# Editing a nanobody against a cytochrome c oxidase copper chaperone

The target was the cytochrome c oxidase copper chaperone from Euphyllophyta: MSTSQGTSSVTQAASTQESKPKKKICCACPDTKRLRDECIVEHGPEHCGKWIEAHLRCLRSEGFNV

The starting nanobody, numbered sequentially along its chain, was: QVQLQESGGGLVQAGGSLRLSCAASGSSSIIIIMGWYRQAPGKQRELVAAITEKGTKHYANSVKGRFTISRDNAANTVYLQMNSLKPEDTAVYYCNVVLEGPNARLEPYWGQGTQVTVSS

All structures and effects on binding were computed predictions, untested by experiment.

1. The bottom line on p.Pro102Glu, in the binder's CDR3, was that predicted binding stayed about the same. Proline had made no lasting contact, and glutamate only grazed the target's Ile25. The starting sequence remained the working design.

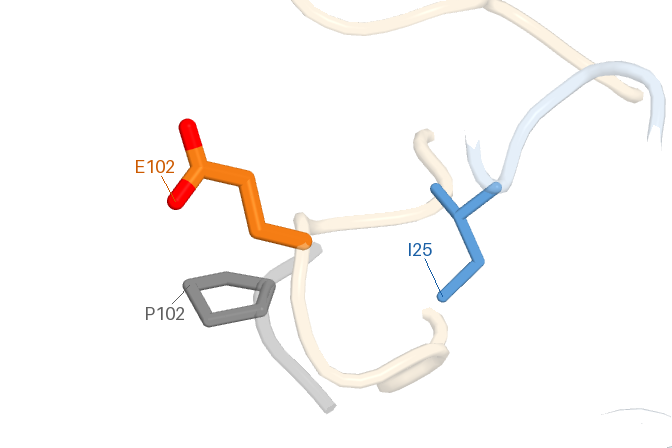
The edit p.Pro102Glu beside target Ile25, with the old side chain gray, the new one orange and the target blue. Dashes in these pictures mark polar contacts in a single prediction; the text follows the consensus of the predictions, so the two can differ.

2. The CDR3 edit p.Glu100Phe was likely a major setback. Glutamate had formed a salt bridge with target Arg36, whereas phenylalanine lay against Ile25, Arg36 and Leu59. Binder Ala104 gained target Val66, but binder Thr56 lost its hydrogen bond to Glu38. The added nonpolar contact apparently could not replace the polar pairings.

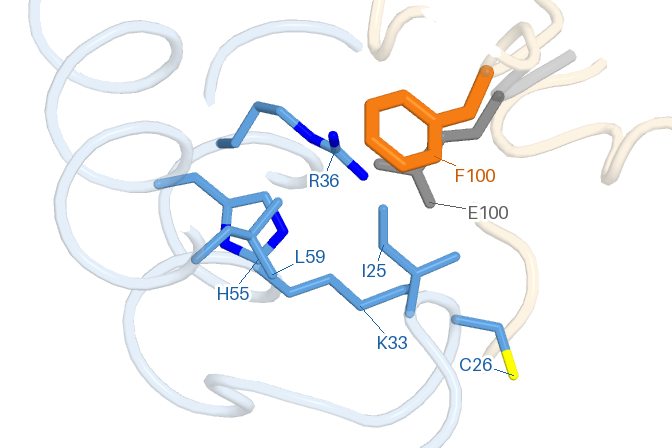
The edit p.Glu100Phe among target Ile25, Arg36 and Leu59.

3. In terms of predicted binding, p.Asn103Ile in CDR3 was neither a gain nor a loss. Asparagine had brushed target Leu56 and Val66, and isoleucine brushed Ile25, Asn65 and Val66, probably burying too little surface to matter.

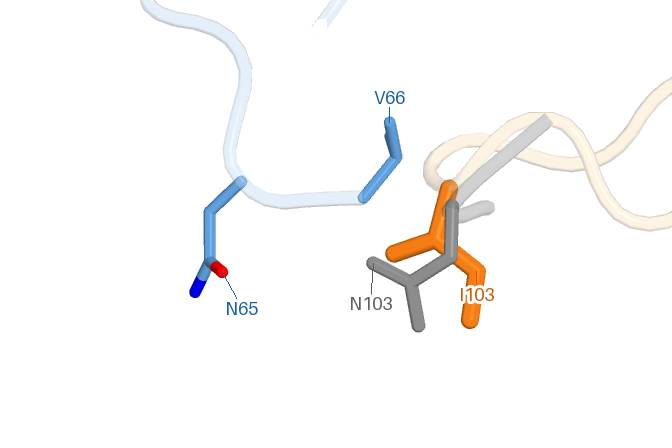
The edit p.Asn103Ile near target Asn65 and Val66.

4. For p.Leu106Ile, also in CDR3, the binding outlook was likely positive. Isoleucine kept leucine's contacts with target Arg36 and Ile52 and added Pro45, suggesting that branching nearer the backbone suited this surface. Binder Ile33 also reached target Asp37, although binder Ala50 and Thr56 loosened from Val41 and Glu38, respectively. This candidate became the working design.

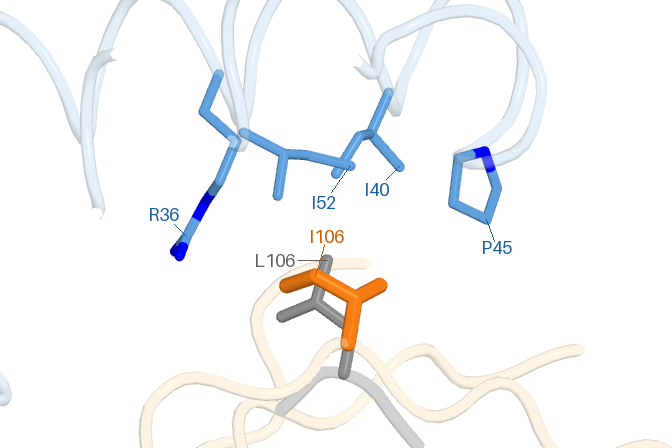
The edit p.Leu106Ile with target Arg36, Ile40, Pro45 and Ile52.

5. Combining p.Thr52Ile in CDR2 with p.Ile106Thr gave a large loss in modelled binding relative to the working design. Binder position 52 still met target Asp37 and Val41, while Thr106 kept Arg36 but exchanged target Pro45 and Ile52 for Ile40. A small polar residue may have suited that nonpolar patch poorly, though either edit could have been responsible.

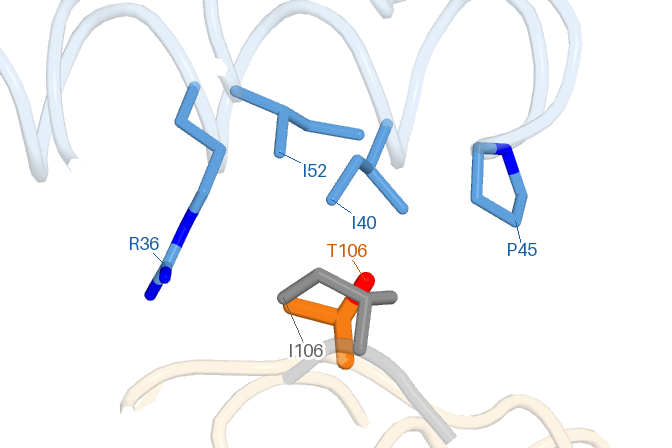
The edit p.Ile106Thr with target Arg36, Ile40, Pro45 and Ile52.

6. Probably, p.Thr56Tyr in CDR2 together with p.Glu100Gln left the nanobody binding about as tightly. Where threonine had skimmed the target, tyrosine rested against Glu38, Val41 and Glu42, hydrogen bonding to the last. Gln100 replaced the salt bridge to target Arg36 with a hydrogen bond. A gain may have offset a loss, and neither edit was kept.

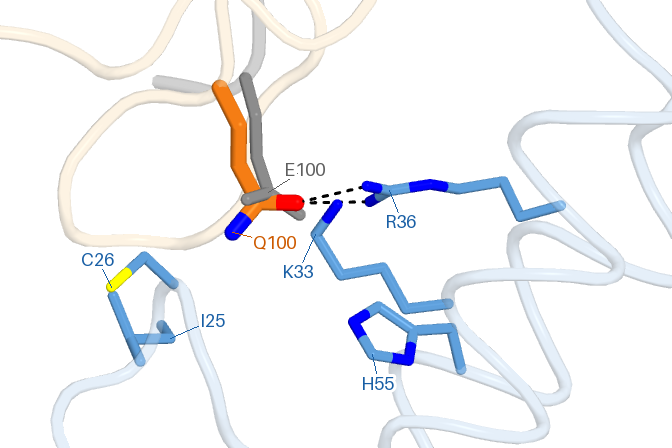
The edit p.Glu100Gln with target Lys33, Arg36 and their neighbours.

7. For p.Lys54Leu in CDR2, the verdict was poorer predicted binding. Neither side chain held a steady contact, so direct interactions did not explain it. Binder Ile32 and Thr52 both lost target Asp37, hinting at an indirect effect on how the loops sat.

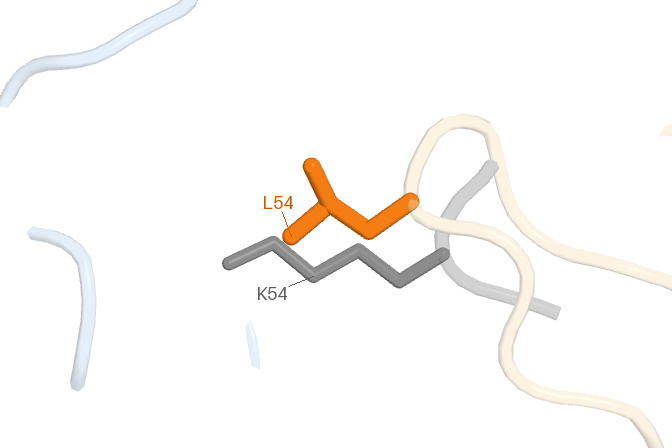
The edit p.Lys54Leu, with no target residue near enough to draw.

8. The pairing of p.Ile33Leu in CDR1 with p.Ile106Leu was likely a setback. Leu33 retained target Ile40 and Val41 but lost Asp37, and Leu106 retained target Arg36 and Ile52 but lost Pro45. Since leucine and isoleucine are isomers, shape seemed more important than size.

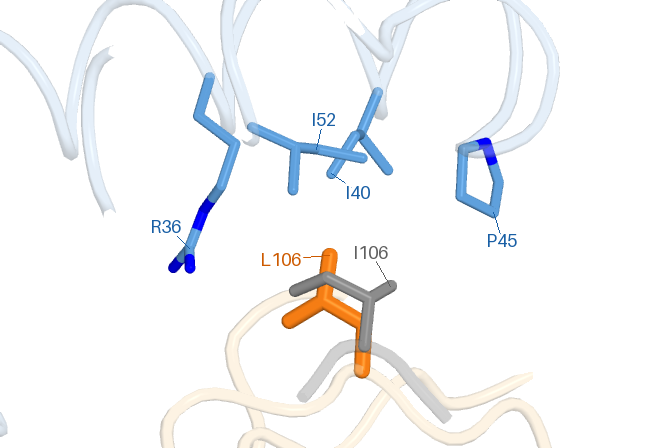
The edit p.Ile106Leu with target Arg36, Ile40, Pro45 and Ile52.

9. In terms of expected binding, p.Ala50Val with p.His58Tyr, both in CDR2, was a long step backward. Valine sat more closely against target Val41 than alanine had, while tyrosine kept histidine's contact with Val41 but lost Glu42. Binder Ile33 and Thr52 also lost target Asp37. Enlarging both residues may have crowded the helix.

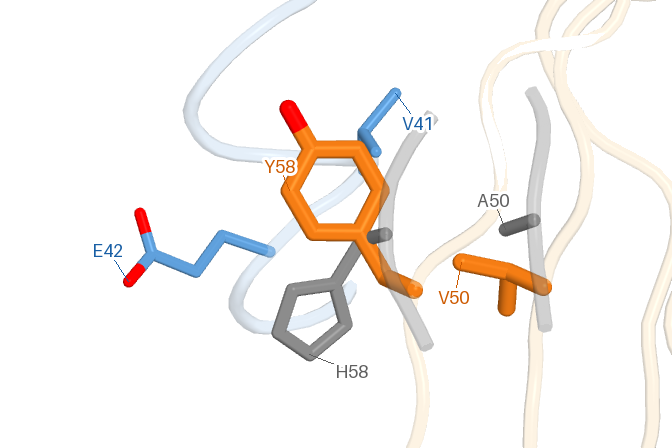
The edits p.His58Tyr and p.Ala50Val beside target Val41 and Glu42.

10. The binding outlook for p.His58Asn was likely neutral. Asparagine gave up target Glu42 but stayed against Val41 and hydrogen bonded to its backbone, while binder Ile33 lost Asp37. The compact amide's new bond plausibly compensated for those losses. The working design kept histidine.

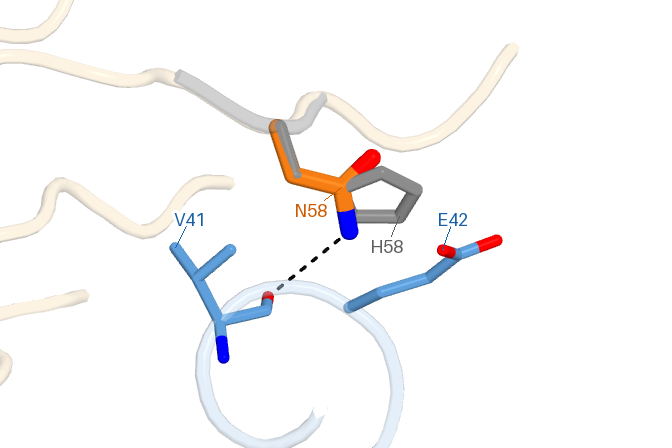
The edit p.His58Asn beside target Val41 and Glu42.

11. When binding was modelled for p.Ala104Glu in CDR3, the result was a loss. Alanine had lightly touched target Ile25, Arg36, Leu56, Leu59 and Val66. Glutamate pressed against Ile25, Leu56 and Leu59 without forming a salt bridge, probably paying a price for moving its charge out of water into nonpolar surroundings.

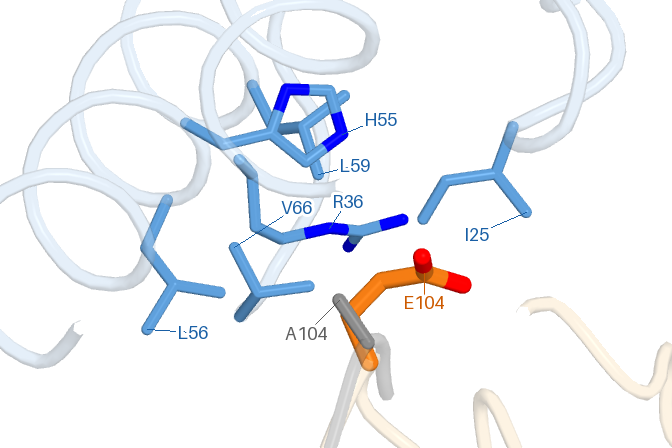
The edit p.Ala104Glu among target Ile25, Leu56 and Leu59.

12. Probably, p.Thr52Gly left the nanobody binding less tightly. Threonine had rested on target Asp37 and Val41, whereas glycine scarcely reached Val41. Binder Glu53 also came close to the like-charged target Asp37. Removing the side chain may have cost both contact and control of the loop.

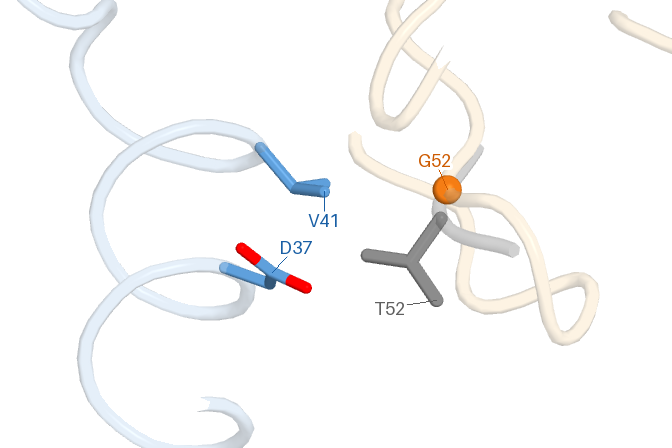
The edit p.Thr52Gly beside target Asp37 and Val41.

13. The bottom line on p.Thr52Tyr was poorer predicted binding. Tyrosine preserved contact with target Asp37 and Val41, and binder Tyr37 gained a hydrogen bond to the Val41 backbone. However, binder Ile32 lost target Asp37, and binder His58 lost Glu42. The bulky ring seemingly displaced its neighbours.

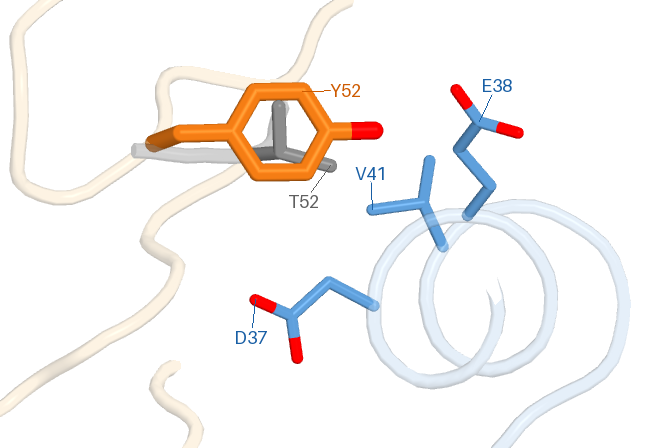
The edit p.Thr52Tyr beside target Asp37, Glu38 and Val41.

14. The combination of p.Thr56Val and p.Asn103Tyr was likely an improvement. Valine, like threonine, only skimmed target Glu38 and Val41. Tyrosine kept asparagine's faint contacts with target Leu56 and Val66 and traded Ile25 for Asn65. These contacts did not explain the gain, and neither edit could be credited alone. Both joined Ile106 in the working design.

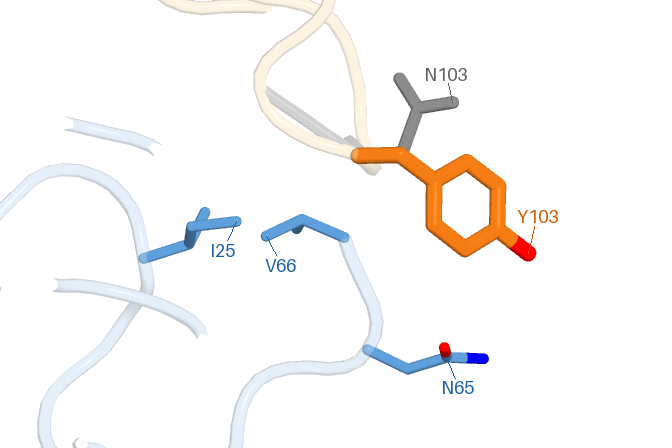
The edit p.Asn103Tyr near target Ile25, Asn65 and Val66.

15. In terms of predicted binding, p.Ile106Leu alone was a step backward. Isoleucine had by now spanned target Arg36, Ile40, Pro45 and Ile52, while leucine reached only Arg36 and Ile52. Binder Val56 gained target Glu38, but binder Ile33 lost Asp37. This reversal supported the idea that branching mattered at position 106.

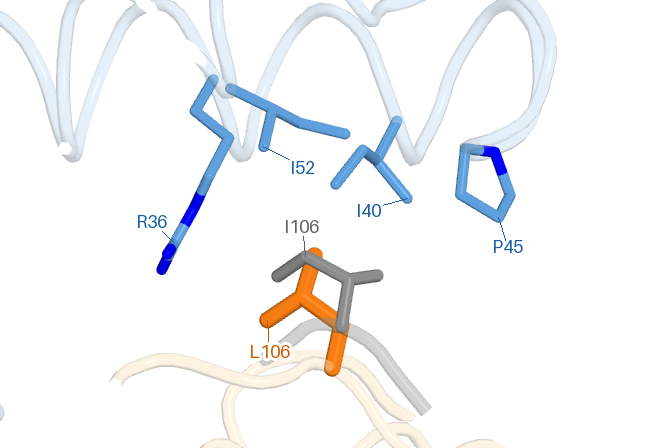
The edit p.Ile106Leu among target Arg36, Ile40, Pro45 and Ile52.

16. For p.Ser29Asp with p.Ile32Pro, both in CDR1, the binding outlook was likely strongly negative. Aspartate formed a salt bridge with target Lys24, where serine had no stable partner. Proline only grazed target Arg36 and Asp37, giving up isoleucine's firm contact with Asp37, and binder Ile106 lost Pro45. Proline's constrained backbone may have distorted the loop, although the edits were not separated.

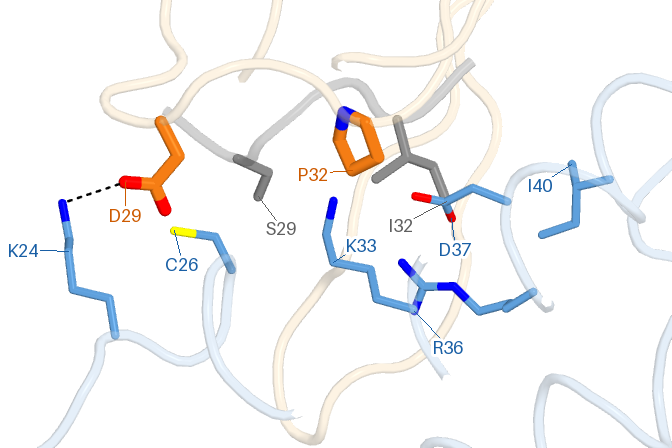
The edits p.Ile32Pro and p.Ser29Asp with target Lys24, Arg36 and Asp37.

The best design overall was candidate 14, carrying p.Thr56Val, p.Asn103Tyr and p.Leu106Ile. It was predicted to bind better than the starting nanobody, with moderate confidence in its modelled interface.

Its sequence was: QVQLQESGGGLVQAGGSLRLSCAASGSSSIIIIMGWYRQAPGKQRELVAAITEKGVKHYANSVKGRFTISRDNAANTVYLQMNSLKPEDTAVYYCNVVLEGPYARIEPYWGQGTQVTVSS

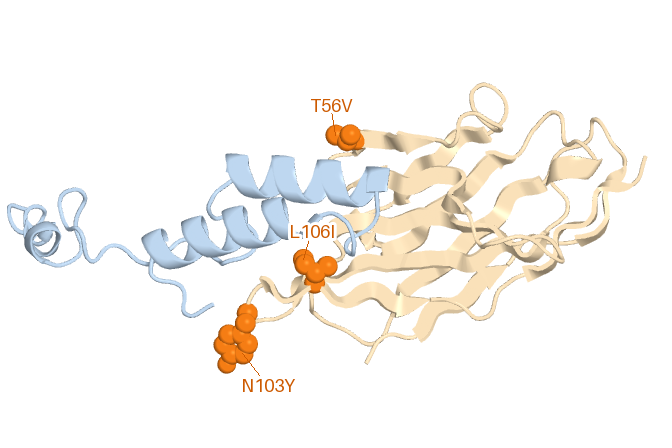
The final complex, with the target pale blue, the binder pale orange and the side chains from p.Thr56Val, p.Asn103Tyr and p.Leu106Ile as orange spheres.

So what did this target want from a binder? The predictions favored a close fit along its helix from Lys33 to Glu42, with acidic binder residues meeting the positive charges: Glu53 paired with target Lys33, and Glu100 with target Arg36. Compact, branched side chains supplied most of the fit. Binder Ile32, Ile33, Thr52 and Val98 together covered target Asp37, Ile40 and Val41, while isoleucine at 106, the clearest single preference, reached target Arg36, Ile40, Pro45 and Ile52. Binder position 58 accepted histidine or asparagine against target Val41, and Val56 with Tyr103 was favored as a pair at the margins.

The predictions argued against phenylalanine at binder position 100, leucine at 54 or 106, a negative charge at 104, and either glycine or tyrosine at 52. They also strongly disfavored Ile52 with Thr106, Val50 with Tyr58, and Asp29 with Pro32 in the binder. New contacts often failed to pay when those along the central helix were disturbed.